# Designing a minibinder against a GSKIP domain-containing protein

The target is a GSKIP domain-containing protein from Polyporaceae.

Target sequence: MSSPAYQQSEPSSFTREELERALIENSYGISSFELMSSSPLKATARVVLLEGEPIIISLTSRGPSEPPVDPDLDSETVFETLEQLLQTVSPQYESAKRNALLAKLEALASDST

Starting binder: SDEALKGLSPEVAEIIRGWLEGNPNGRNPELYAKLSKKDIRDMIDVLKNDIKKLKKLDNSEKVKYFIKIFEESIKELEALL

All structures and outcomes here are computed predictions, and none has been confirmed by experiment.

## W19G and G26A

Together, W19G and G26A are predicted to strengthen binding, and this variant becomes the parent. In binder helix 1, Trp19 rests against target Leu102, whereas Gly19 only grazes target Arg98. Elsewhere, binder Met43 gains contact with target Leu101 as binder Asp39 loses it, and binder Asp45 forms a salt bridge with target Lys97. Removing the bulky ring may let helix 3 settle differently, though the loop replacement G26A could contribute without a steady contact.

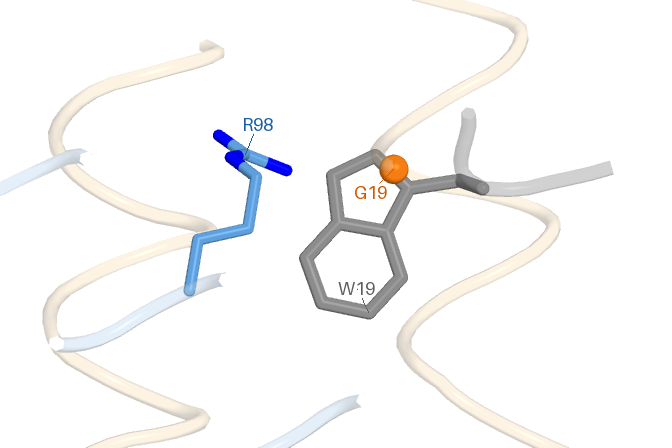
W19G near target Arg98, with the old binder laid onto the new pose (old side chain gray, new orange, target residues blue). Each close-up shows one of several predicted models, with close polar atoms joined by dashes; the description keeps to bonds found in a majority of the models.

## D39E and N49E

Predicted affinity increases with D39E and N49E, and both are carried forward. In binder helix 3, the longer Glu39 preserves the salt bridge to target Lys104. Binder position 49 trades a hydrogen bond with target Glu94 for packing that brings two negative charges close. These contacts do not readily explain the gain.

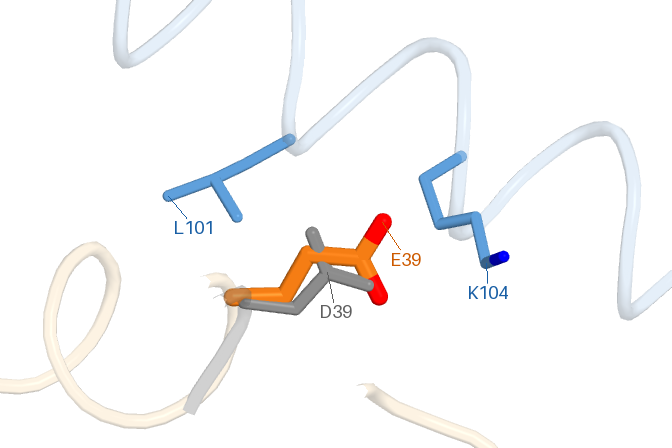
D39E with target Leu101 and Lys104.

## L31I, L35M and K38M

The combination of L31I, L35M and K38M is predicted to be severely damaging, so the parent stays. Binder Lys38 makes a salt bridge to target Glu83 and a hydrogen bond to target Tyr28. Methionine lacks the charged amine and loses both, a plausible cause. The other replacements may matter too: binder position 31 loses target Leu105, while position 35 shifts from target Lys104 to Leu105.

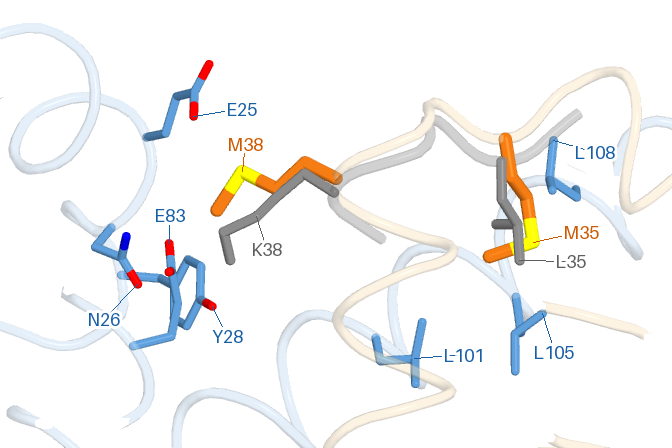
K38M and L35M with target residues including Tyr28, Glu83 and Leu105.

## E39G, E49V and D50E

With E39G, E49V and D50E, the modelled interface deteriorates sharply. No reliable binding pose emerges, so new contacts cannot be read. Glycine removes the binder carboxylate that pairs with target Lys104 and may destabilize helix 3, while lengthening binder Asp50 could disturb its salt bridge to target Arg98.

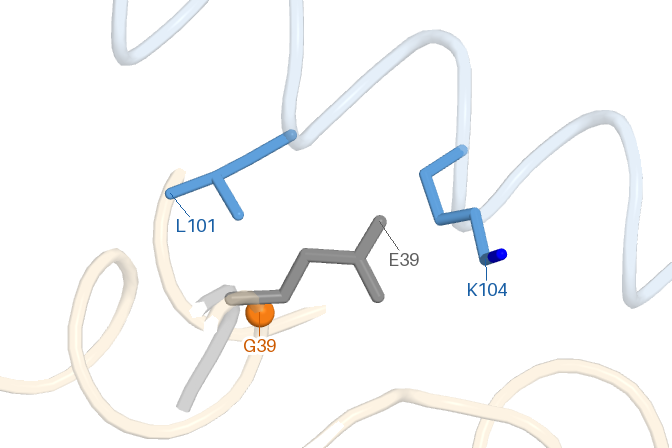
E39G laid onto the parent's pose, beside target Leu101 and Lys104.

## R17E, R27K and V46M

The variant carrying R17E, R27K and V46M is predicted to weaken binding. Of these binder positions, only 46 steadily touches the target: valine lies against target Lys97 and Arg98, methionine against Arg98 and Leu101. Binder Asp42 also loses its salt bridge to target Lys97, suggesting that the longer side chain unsettles its neighbours.

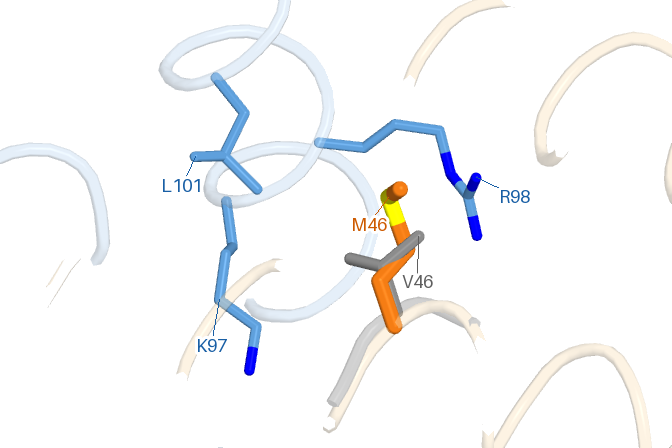
V46M among target Lys97, Arg98 and Leu101.

## K38Y and M43F

Predicted affinity decreases steeply with K38Y and M43F. Binder Phe43 reaches target Leu102 and Leu105 in addition to Leu101, but binder Tyr38 keeps none of the lysine's contacts with target Glu25, Tyr28 and Glu83. Extra hydrophobic contact apparently fails to make up for that polar network.

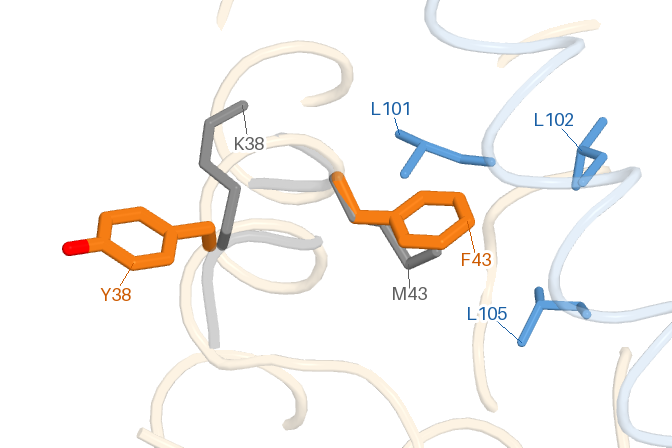
K38Y and M43F with target Leu101, Leu102 and Leu105, the old binder laid onto the new pose.

## D45S and D50H

D45S with D50H is predicted to diminish binding greatly. Binder Ser45 offers target Lys97 a hydrogen bond in place of a salt bridge, and binder His50 lets go of target Arg98. The bridges from binder Asp42 to target Lys97 and binder Lys53 to target Glu94 also vanish. This basic patch seems to need acidic partners.

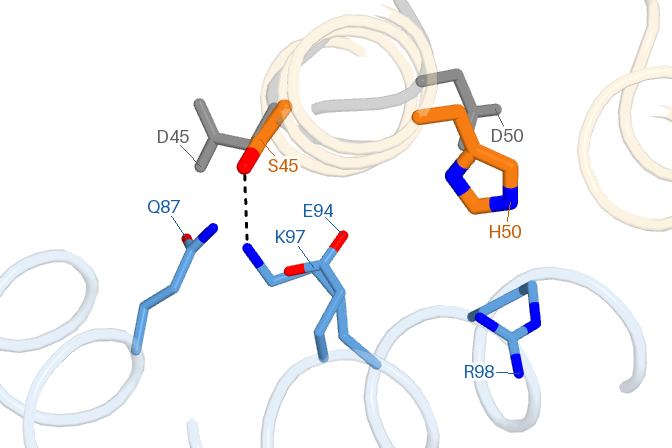
D45S and D50H with target Gln87, Glu94, Lys97 and Arg98.

## R41Q and D45N

Introducing R41Q and D45N is predicted to be highly damaging. Binder position 41 has no steady target contact before or after. Binder Asn45 resembles aspartate in size but loses the salt bridge to target Lys97, which points to charge, although R41Q cannot be ruled out.

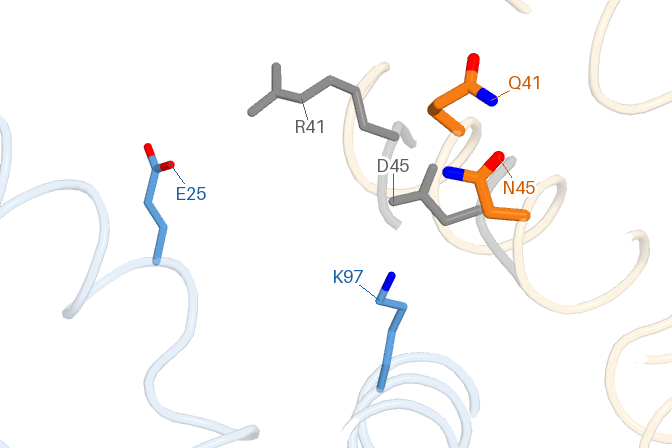
D45N and R41Q with target Glu25 and Lys97.

## M43I, V46L and K53A

The modelled interface deteriorates markedly with M43I, V46L and K53A. Binder Ile43 still meets target Leu101, which binder Leu46 now reaches too. However, binder Ala53 cannot keep the lysine's salt bridge to target Glu94. As in the V46M variant, a larger residue at 46 accompanies loss of the bridge between binder Asp42 and target Lys97.

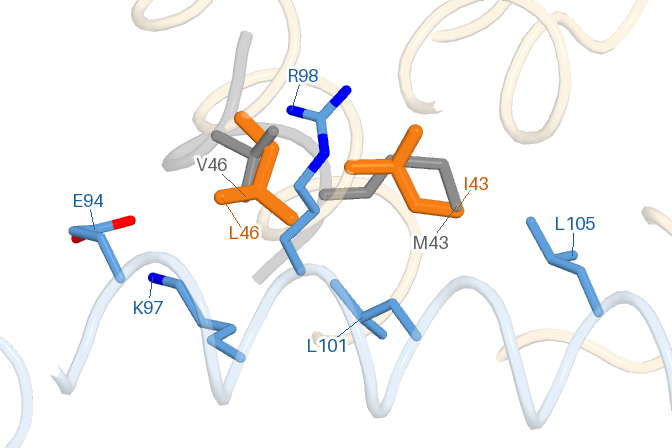
V46L and M43I with target residues including Lys97, Arg98 and Leu101.

## G18A and E39I

G18A and E39I are predicted to weaken binding drastically. The variant has no dependable pose. Isoleucine cannot replace the charge pairing of binder Glu39 with target Lys104, and a methyl group at binder position 18 might crowd nearby target Arg98.

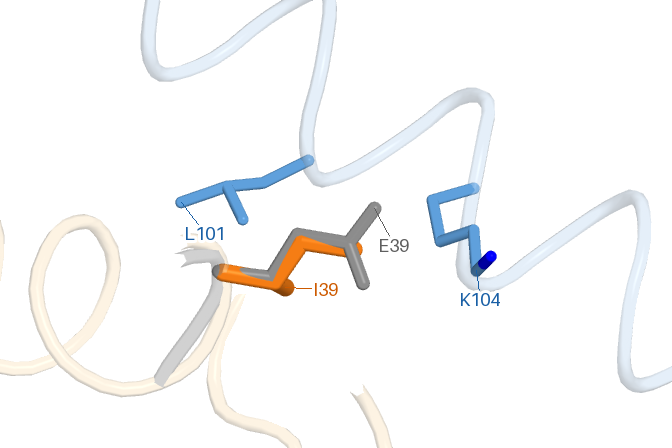
E39I placed on the parent's pose, with target Leu101 and Lys104.

## K34E and M43Q

With K34E and M43Q, predicted affinity decreases greatly, and the binder's placement becomes uncertain. In the parent, Lys34 leans on target Leu108 and Met43 on target Leu101. A shorter acid and a polar amide probably suit these leucines less well than the long aliphatic stretches they replace.

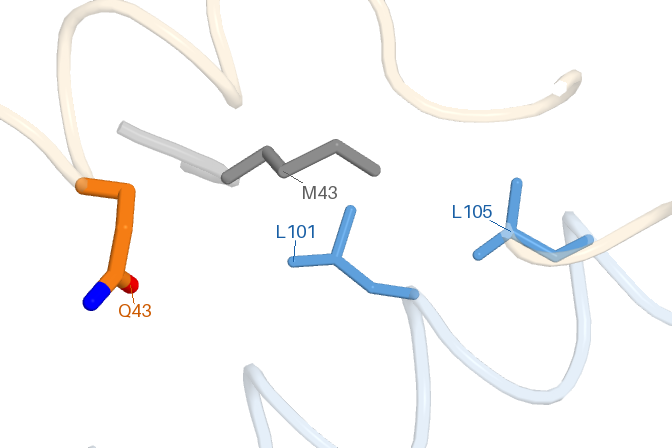
M43Q overlaid on the parent's pose, near target Leu101 and Leu105.

## P24S, D45E and E49K

P24S, D45E and E49K together are predicted to diminish binding severely. Binder Ser24 loses the proline's contact with target Leu105, and binder Lys49 hydrogen-bonds to target Gln87 instead of pairing with target Glu94. Binder Glu45 keeps its charge yet no longer bridges to target Lys97, nor does binder Asp42, so side-chain length may matter as well.

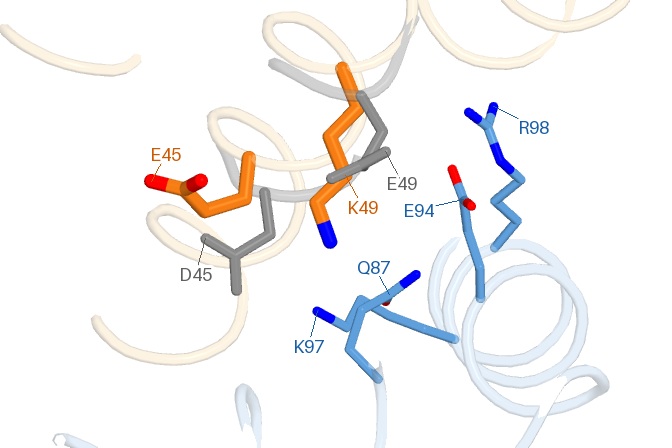
E49K and D45E with target Gln87, Glu94, Lys97 and Arg98.

## G22I, N25V and I40K

G22I, N25V and I40K together are predicted to boost binding, giving a new parent. Binder Gly22 only brushes target Leu105, whereas Ile22 sits against target Leu102, and the backbone of binder Gly18 gains a hydrogen bond to target Arg98. Binder Val46 loses contact with that arginine. Covering the leucine is the likeliest benefit, since binder positions 25 and 40 have no steady target contact, but G22I is not tested alone.

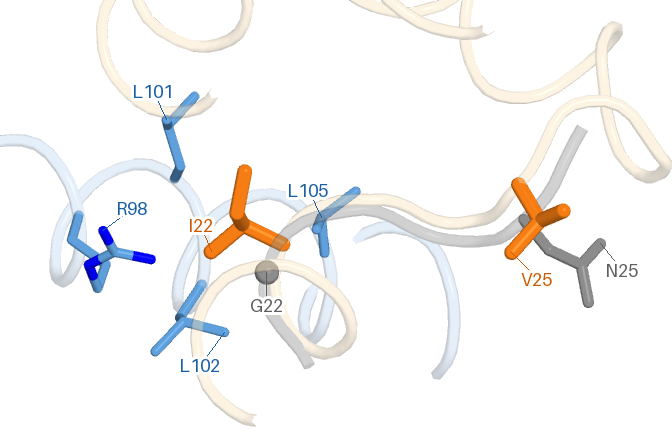
G22I and N25V with target Arg98, Leu101, Leu102 and Leu105.

## L31M and F66Y

L31M and F66Y are predicted to be tolerated, with no clear gain, and the parent is retained. In binder helix 2, Met31 touches target Leu108 as leucine does, consistent with their similar size and hydrophobicity. Binder position 66, in helix 4, makes no lasting target contact.

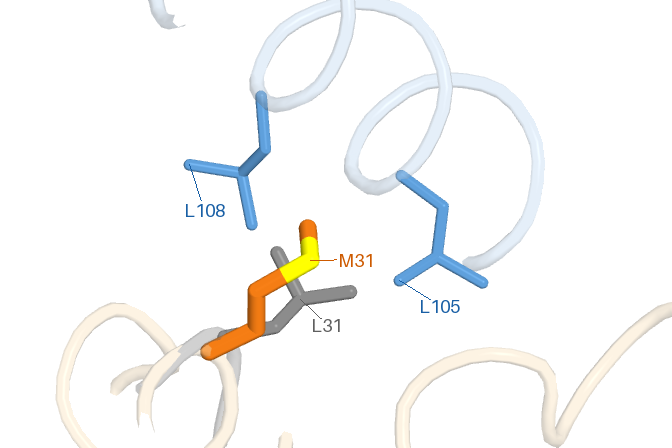
L31M beside target Leu105 and Leu108.

## L31M, R41K and E72K

Predicted affinity is essentially unchanged by L31M, R41K and E72K. Binder Met31 again meets target Leu108. Binder positions 41 and 72 have no steady partner on the target, which may explain why even a charge reversal is accommodated.

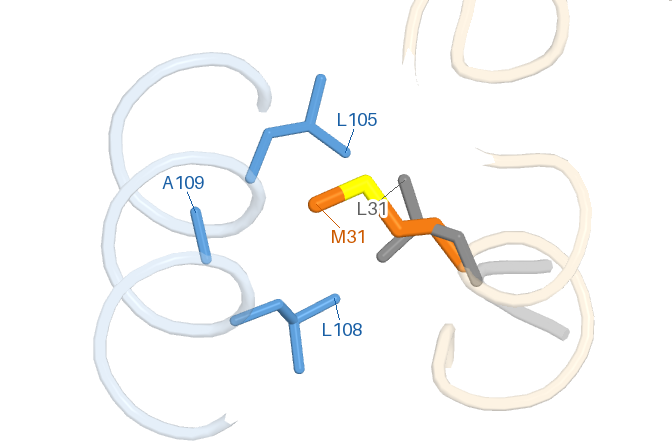
L31M with target Leu105, Leu108 and Ala109.

## L31M and D58S

L31M with D58S leaves predicted binding about level. Binder Met31 contacts target Ala109 as well as Leu108, and binder Glu21 comes against target Leu102, while Ser58, in a binder loop, has no steady contact. Additional contacts need not mean a better design.

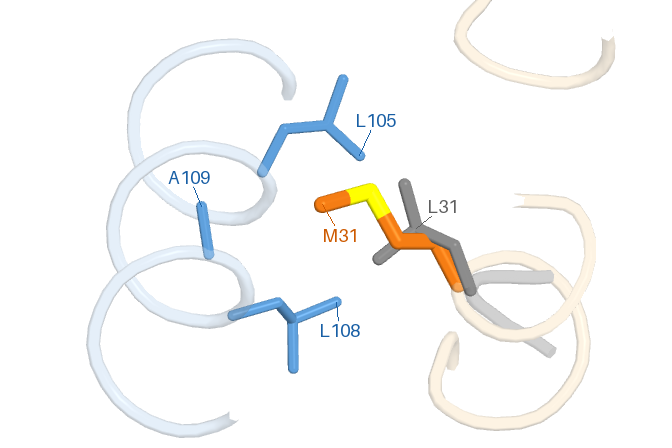
L31M near target Leu105, Leu108 and Ala109.

## E21L and L31M

The modelled interface neither improves nor deteriorates appreciably with E21L and L31M. Binder Leu21, like the glutamate, only skims target Leu102 and Leu105, probably too lightly for hydrophobicity to pay. Binder Met31 spreads across target Leu105, Leu108 and Ala109, but neither replacement is kept.

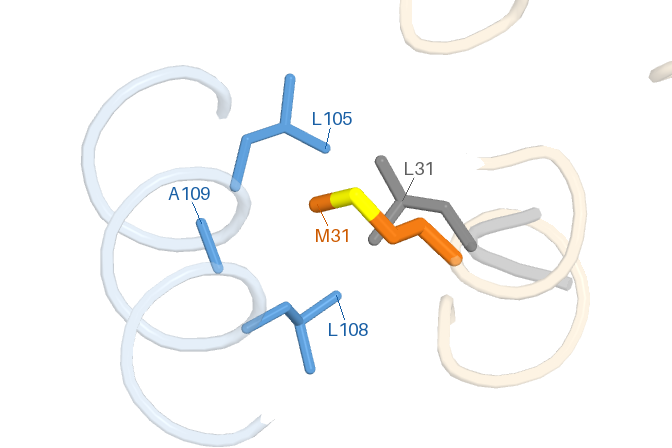
L31M alongside target Leu105, Leu108 and Ala109.

## L31A, L35F and D45E

Predicted affinity decreases with L31A, L35F and D45E. Binder Phe35 extends from target Lys104 to Leu105 and Leu108, while binder Ala31 scarcely reaches target Leu108 and binder Met43 loses target Leu105. As in the earlier D45E variant, target Lys97 loses its salt bridges to binder positions 42 and 45, which may outweigh the added aromatic packing.

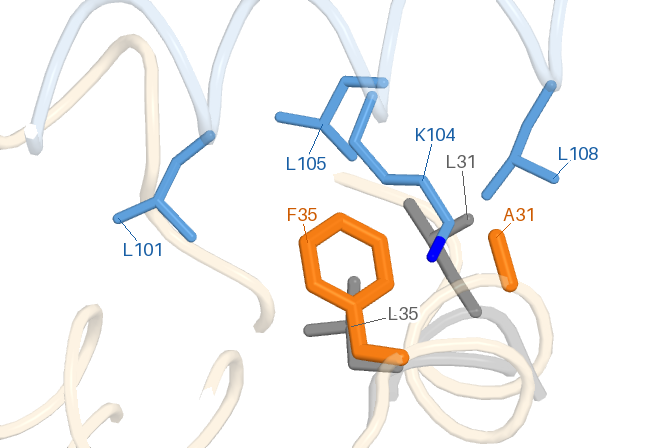
L35F and L31A with target Leu101, Lys104, Leu105 and Leu108.

## The resulting design

The best design carries W19G, G22I, N25V, G26A, D39E, I40K and N49E. Its interface is confidently modelled, and its predicted binding is far stronger than that of the starting binder.

Final sequence: SDEALKGLSPEVAEIIRGGLEINPVARNPELYAKLSKKEKRDMIDVLKEDIKKLKKLDNSEKVKYFIKIFEESIKELEALL

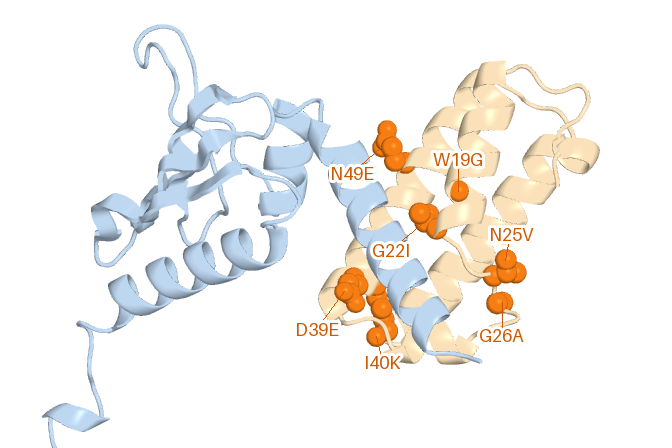
The final complex, with the target pale blue, the binder pale orange and side chains that differ from the start as orange spheres.

## What this target wants from a binder

The predictions favor a binder whose helix 3 complements the target's charges. Binder Lys38 engages target Glu83, Asn26 and Tyr28. Binder Glu39 pairs with target Lys104, binder Asp42 and Asp45 with target Lys97, binder Asp50 with target Arg98, and binder Lys53 with target Glu94. The compact binder Val46 sits among these pairs.

They also favor aliphatic cover for the target's leucines: binder Ile22 on Leu102, binder Met43 on Leu101 and Leu105, and binder Leu31 and Lys34 on Leu108. Methionine serves about as well at position 31.

Because the replacements come in groups, the cautions for single binder positions are inferences. The predictions argue against removing the charge at 38, 39, 45, 50 or 53, lengthening the aspartate at 45 or 50, enlarging Val46, or replacing Met43. Above all, they disfavor gaining hydrophobic contact at the expense of the salt bridges.